The target is the Activator of Hsp90 ATPase homologue 1/2-like C-terminal domain-containing protein from Alphaproteobacteria.

Target sequence: MFDPALDLEISRIIKAPPAAIWNAWKDPAALAKWWAPEPVVTEVHQLDLRPGGAFETTMTLPDGTKMNNIGCFLDVIENRRIVSTDALLPGYRPRKEGFMTAIITLQEVDGGTNYVARVLHGNREDKDIHEKMGFHDGWGTALTQLAHFVEGH

Starting minibinder sequence: MFYIFSKKSPNLSFLLKQVKKIAGSASPKASKLVKEIEKDAKEAKKVALDNPTAFAKYVVSAFDKAIEAFMEAGYSEKEAKDLLKEIMKAAQ

Predicted complex (target, then binder):
């Protein structure tokens, strides 16, 4: 259930079948192209798309600032659902603090796929930080990039 | 995890430059806020690689101080927030 105090959400109808979107997720070379809004550069180090599998990236901002993200997948249902978190390290190893859990769902609809991203936070401060940093614009841009990637644009 | 982004990434050096230009001489409090924003930007860079969450917290701290500095320069809170938004859109 969506909790407006803790959760953020964005969605888009992508004019491609769920399998095309899934392939853009599971292929590290593809993920690197759409994952972050240009001109942020993404390096995908691990993309082990299975429960407990590693999800590790480095993002490089235009000013050269690098950020590493590592966590794991919690749920992977081919063509339908991906859940990932930074609250656990690969293999479900607990860590001191986490920021978010992301729930991605793909629902086939007339004309394509309803792609929904719901992002859960542990407290209101973290949700507000994510929103102040530009969640809607940033995830929206990434979704546009994904849509163009799978639609052939 | 890719939680930082508006389409324009947080360019704190550009933000600092604009806050200095717009509000840096508005009052002693505004001048102090500029120095605190500079410190937040330095701390953000130190932690970015291994602690993106801490990076985000320093960025939001810098944003809040920028808004306060703009208000010292005579902007309303709404005007200051809109100005910050425009600066961050123009950053790049």
């Amino acid at each position: 259930m969506f909790d407006p105090a803790l959760d953020l959400e964005i969605s888009r109808i992508i004019k491609a079948p769920p399998a095309a979107i899934w392939n853009a997720w599971k292929d590290p070379a593809a993920l690197a192209k759409w994952w972050a809004p240009e001109p942020v550069v993404t390096e995908v180090h691990q993309l082990d798309l299975r429960p407990g599998g590693a999800f590790e990236t480095t993002m490089t901002l235009p000013d050269g600032t690098k950020m590493n993200n590592i966590g794991c997948f919690l749920d992977v249902i081919e063509n339908r659902r991906i859940v990932s978190t930074d609250a656990l390290l690969p293999g479900y190893r607990p860590r001191k603090e986490g920021f978010m859990t992301a729930i991605i769902t793909l629902q086939e609809v007339d004309g394509g796929t309803n792609y929904v991203a719901r992002v859960l936070h542990g407290n209101r401060e973290d949700k507000d930080i994510h929103e102040k940093m530009g969640f809607h614009d940033g995830w929206g841009t990434a979704l546009t990039q994904l849509a163009h990637f799978v639609e052939g644009h | 995890m890719f939680y930082i982004f508006s389409k324009k990434s947080p360019n704190l050096s550009f933000l600092l430059k604009q806050v200095k230009k717009i509000a840096g001489s508005a009052s002693p409090k505004a001048s102090k806020l500029v120095k605190e924003i500079e410190k937040d930007a330095k701390e953000a860079k130190k932690v970015a690689l291994d602690n993106p969450t801490a990076f985000a917290k320093y960025v939001v701290s810098a944003f809040d101080k920028a808004i306060e500095a703009f208000m010292e320069a005579g902007y309303s809170e709404k005007e200051a927030k809109d100005l910050l938004k425009e600066i961050m859109k123009a950053a790049q």

Every structure and change in binding described here is a computed prediction, not a measurement.

What happens when the binder takes K7R in its N-terminal loop and F55M in helix 3?

Predicted binding is reduced, so the starting design remains the parent sequence. The backbone of Lys7 hydrogen-bonds to target Asp137, whereas Arg7 finds no lasting partner. Phe55 rests against target Thr65 and Met67, but the slimmer Met55 keeps only Met67. Binder Met1 also leaves target Met100, while Ser6 gains target Gly134. Either swap could be responsible.

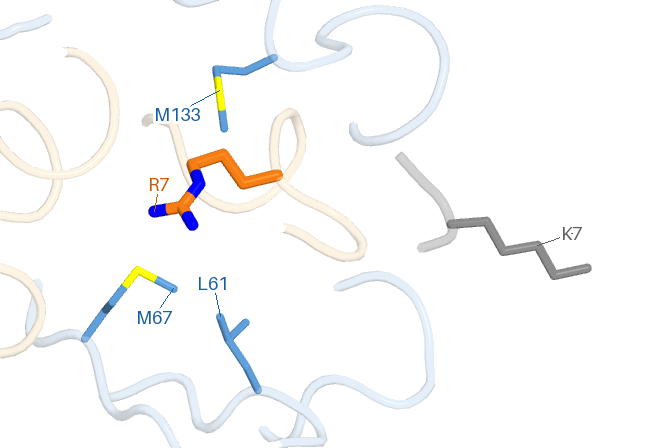
K7R, with the old binder overlaid on the new pose, the old side chain gray, the new one orange, and target Leu61, Met67 and Met133 blue. Dashes in these pictures mark polar contacts in a single prediction; the discussion ignores those that don't recur across predictions.

What does shortening a loop side chain with I4V do?

Predicted binding is essentially unchanged, and the swap is not kept. Ile4 has no consistent contact, while Val4 meets target Phe99 and Met133. Binder Tyr3 gains target Trp35 and Trp139, but Met1 loses target Met100. The loop appears to rearrange without a net benefit.

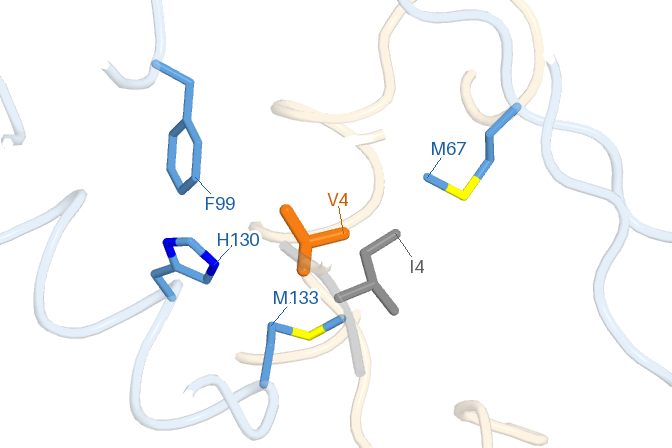
I4V near target Met67, Phe99, His130 and Met133.

How does M1P, at the tip of the loop, fare?

This variant scores level with the parent sequence, which stays. Met1 lies against target Met100. Pro1 keeps that contact and adds target Phe55 and Ser84, and binder Phe2 reaches target Asn69. The site seems to accept either nonpolar side chain.

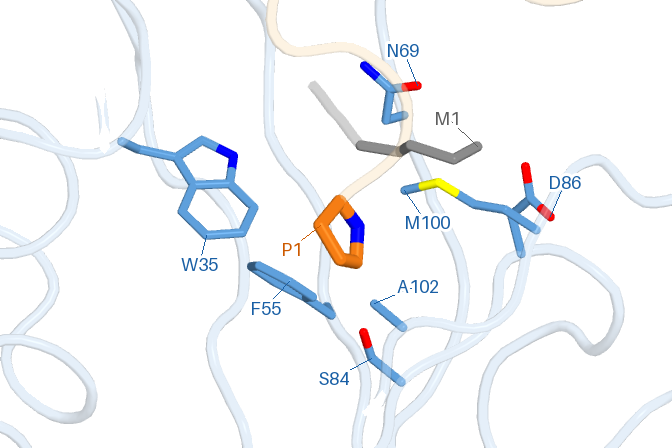
M1P among target residues including Phe55, Ser84 and Met100.

What about F5Y in the loop together with A48E in helix 2?

The variant is far less likely to bind, by the model, and is dropped. Phe5 normally nestles against target Leu61 and Met67 and shares a backbone hydrogen bond with Gly138, while Ala48 grazes the target strand from Thr65 to Asn68. After the swaps, the binder cannot be placed reliably. A hydroxyl among nonpolar neighbours or a charge crowded against the strand could each be costly.

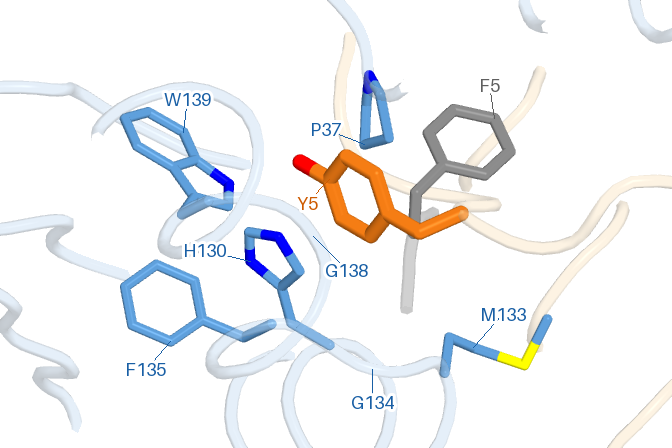
F5Y with target residues including Met133, Gly138 and Trp139.

What comes of L49F in helix 2?

Predicted binding is improved, and this variant becomes the parent sequence. Both Leu49 and Phe49 lie against target Lys66 and Asn68 and pair with them through backbone hydrogen bonds. The contacts therefore do not explain the gain, although a broad aromatic ring may cover that strand more fully.

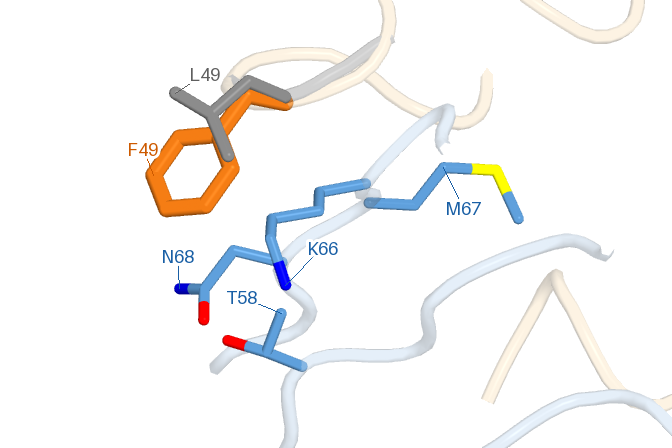
L49F beside target Thr58, Lys66, Met67 and Asn68.

How does the loop respond to M1P combined with Y3L?

There is no clear change in predicted binding, and neither swap is carried forward. In the current parent sequence, Met1 touches target Asp86 and Met100, and Tyr3 sits among target Ala36, Pro37, Val40, Met59 and Met67. Pro1 and Leu3 make only glancing contacts, while binder Pro52 gains target Asn69. Why so much lost packing costs so little is unclear.

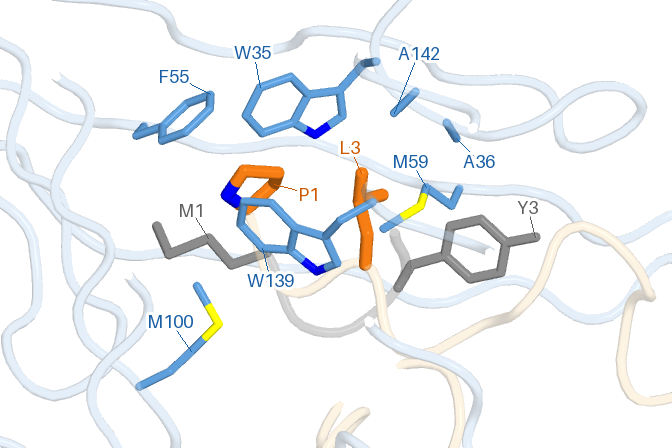
M1P and Y3L with target residues including Ala36, Phe55, Met59 and Met100.

And if M1P is paired with F55Y in helix 3?

The variant scores about the same as the parent sequence and is set aside. Position 1 trades target Asp86 and Met100 for target Trp35 and Phe55. Binder Tyr55 holds on to target Leu61 and Met67 but loses Thr65, and binder Pro10 slips off Leu61. Retaining an aromatic ring at 55 may preserve enough of the nonpolar fit.

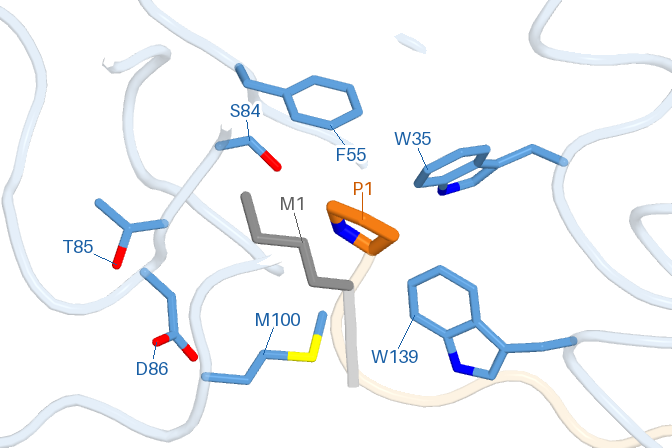
M1P with target residues including Trp35, Phe55, Asp86 and Met100.

What follows from S6R in the loop and F49H in helix 2?

This pair scores below the parent sequence and is not kept. Ser6 and Arg6 both only skim the target, and His49 retains the backbone bonds and packing that Phe49 has with target Lys66 and Asn68. Farther away, binder Pro10 and Phe55 both lose target Leu61. That loss, the more polar ring or the bulky arginine might explain the decline.

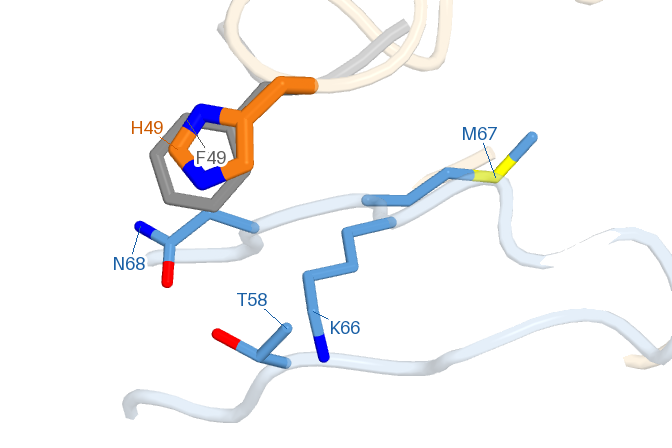
F49H beside target Thr58, Lys66, Met67 and Asn68.

What is the effect of D64Q in helix 3?

Predicted binding is sharply reduced, so Asp64 stays. Its carboxylate forms a salt bridge with target Lys132, and with Gln64 the model finds no dependable arrangement for the complex. Glutamine can hydrogen-bond, but it is longer and uncharged. As this is the only swap, the result suggests that the charge pair helps anchor the helix.

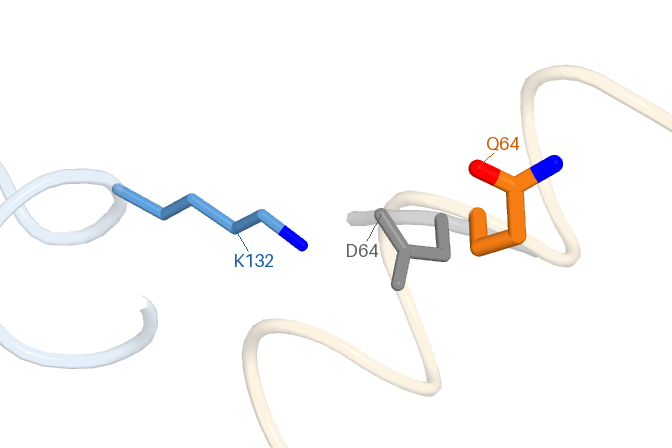
D64Q beside target Lys132.

How do the adjacent loop swaps S9K and P10V turn out?

By the model, the variant is less likely to bind, and it is discarded. Lys9 keeps the contact Ser9 has with target Pro62 and adds target Pro39. Pro10 leans on target Leu61, whereas Val10 merely brushes target Asp63 and Met133. New contacts from binder Tyr3 and Ile4 do not compensate. Losing proline's rigidity or its packing may matter, though the lysine could also contribute.

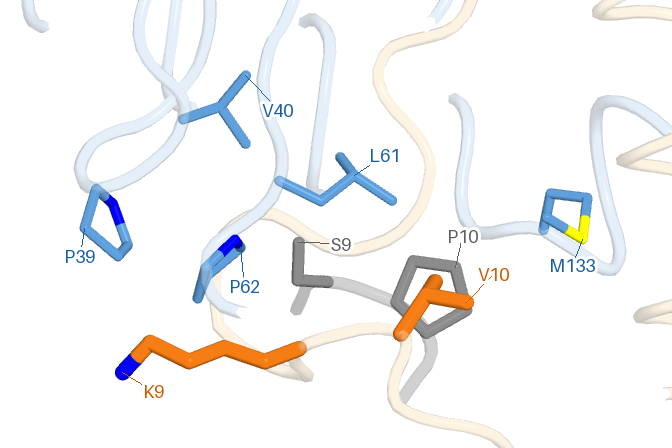
S9K and P10V near target Pro39, Val40, Leu61, Pro62 and Met133.

What happens with K57W in helix 3?

It scores far below the parent sequence, which is retained. Lys57 pairs its charge with target Asp126 and also lies against target Ile129. With Trp57, the binder's placement becomes uncertain. Tryptophan offers nonpolar surface but cannot make the salt bridge, and its bulk may fit poorly against this target helix.

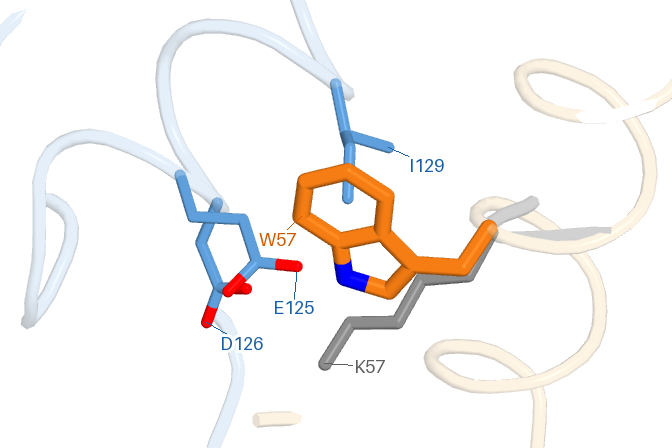
K57W, with the variant overlaid on the earlier design's pose, near target Glu125, Asp126 and Ile129.

What do K8Y in the loop and V19A in helix 1 do together?

Predicted binding is greatly improved, and both swaps join L49F in the parent sequence. Tyr8, like Lys8, only grazes target Asp137, and neither Val19 nor Ala19 has a stable target contact. Binder Asn11 now reaches target Asp63, which hardly explains so large a gain. An indirect effect on the loop's shape or the binder's own packing is possible, and neither swap can be credited alone.

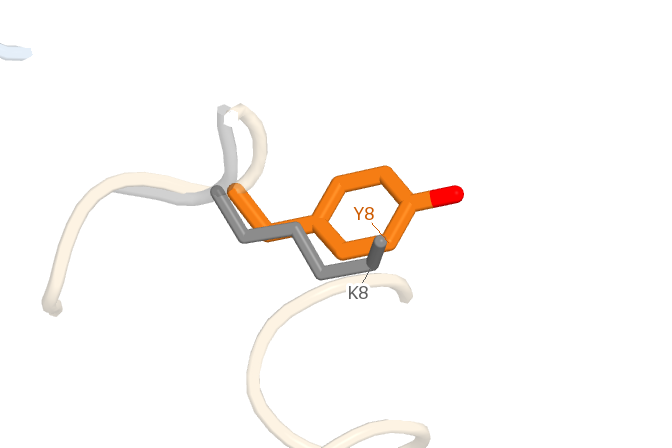
K8Y, with no target residue near enough to be drawn.

How does the design fare with F5R in the loop and V59W in helix 3?

The variant is much less likely to bind, by the model, and is not adopted. Phe5 sits against target Met67 and Met133. Arg5 instead lies among target Trp35, Ala36, Pro37, Gly138, Trp139 and Ala142, with hydrogen bonds to the backbones of Trp35 and Gly138. Trp59 touches target Met133, as Val59 does.

Other loop contacts shift too: alongside some gains, binder Phe2 loses target Met100, and Tyr3 loses target Ala36 and Pro37. Burying a charge or crowding Met133 with a large ring may outweigh the new interactions.

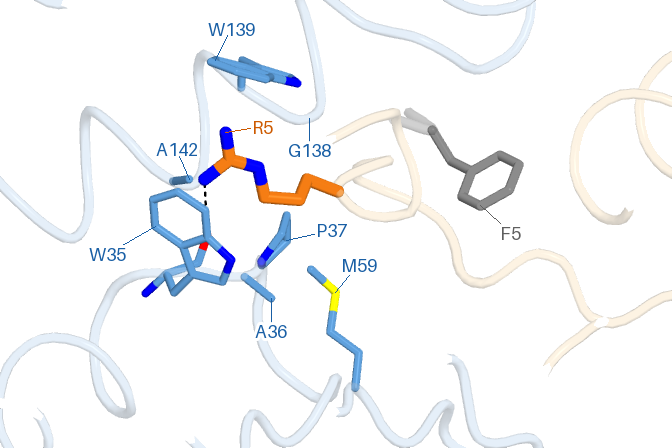
F5R, with the old binder overlaid on the new pose, among target residues including Trp35, Pro37, Gly138 and Trp139.

What about N11Q in the loop with K57G in helix 3?

Predicted binding falls steeply, and both swaps are dropped. In the parent sequence, Asn11 contacts target Asp63, and Lys57 engages target Asp126 and Ile129. The variant has no trustworthy bound structure. Glycine removes both charge and packing surface and tends to destabilize helices. Together with K57W, this points to the loss of lysine, although N11Q may play a part.

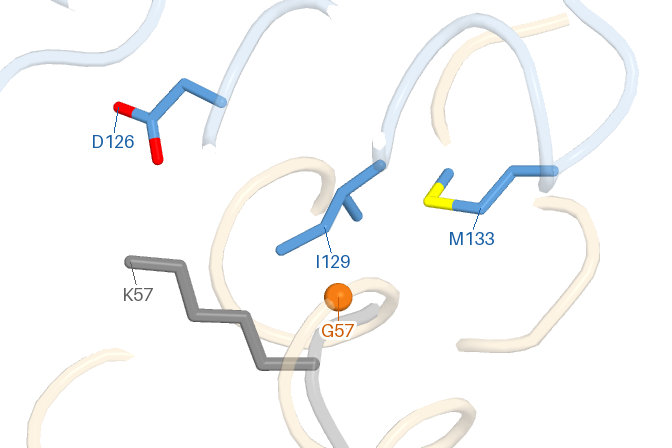
K57G near target Asp126, Ile129 and Met133.

What does reversing a charge with K39E in helix 2 do?

Predicted binding stays about the same, and the parent sequence stands. Neither Lys39 nor Glu39 engages the target consistently, which probably explains why the charge matters little here.

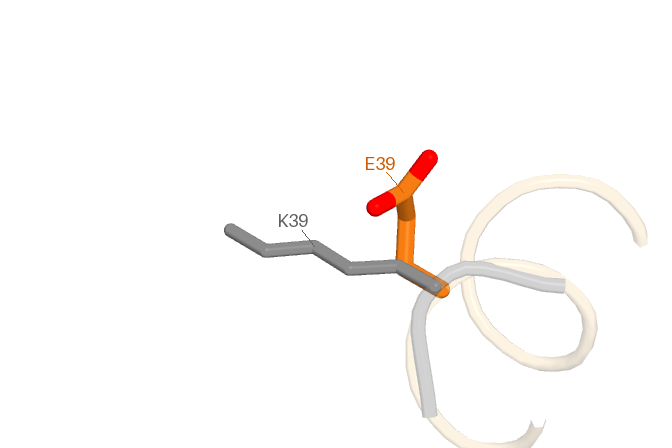
K39E, with no target residue near enough to be drawn.

Which design comes out best overall?

The variant carrying K8Y, V19A and L49F scores far above the starting design, and its interface is predicted with confidence.

Its sequence: MFYIFSKYSPNLSFLLKQAKKIAGSASPKASKLVKEIEKDAKEAKKVAFDNPTAFAKYVVSAFDKAIEAFMEAGYSEKEAKDLLKEIMKAAQ

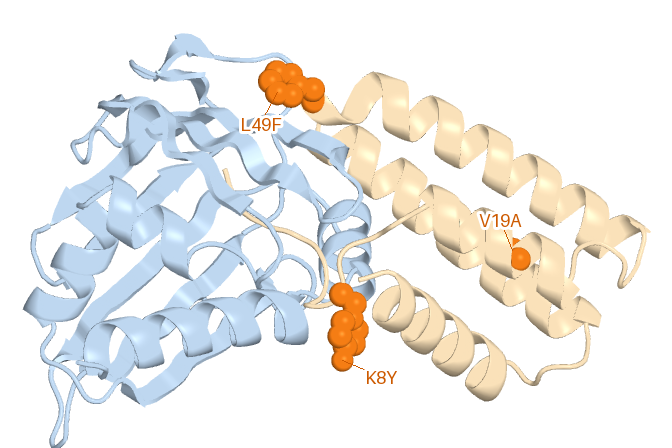
The whole final complex, with the target pale blue, the binder pale orange and the side chains that differ from the start as orange spheres.

What, then, does this target want from a binder?

The predictions favor a helix 3 that combines nonpolar packing with matched charges. Binder Asp64 faces target Lys132, and binder Lys57 faces target Asp126, and every variant that removes either charge scores far lower. Binder Pro52, Phe55, Val59, Val60 and Phe63 cover a largely hydrophobic surface around target Leu61, Met67 and Met133, with an aromatic ring apparently suited to position 55. At position 49, where the backbone pairs with target Lys66 and Asn68, phenylalanine is favored over leucine, the only gain traced to a single swap.

In the loop, the predictions favor keeping Phe5 against the target's methionines and Pro10 against its Leu61, while positions 1, 3 and 4 tolerate the nonpolar alternatives tried. Tyr8 and Ala19 are best kept together, since their effects are never separated. The evidence from paired swaps is less certain, but it argues against polar or charged groups at 5, glutamate at 48, tryptophan at 59 and arginine at 6 or 7. Extra contacts alone are a poor guide to better predicted binding.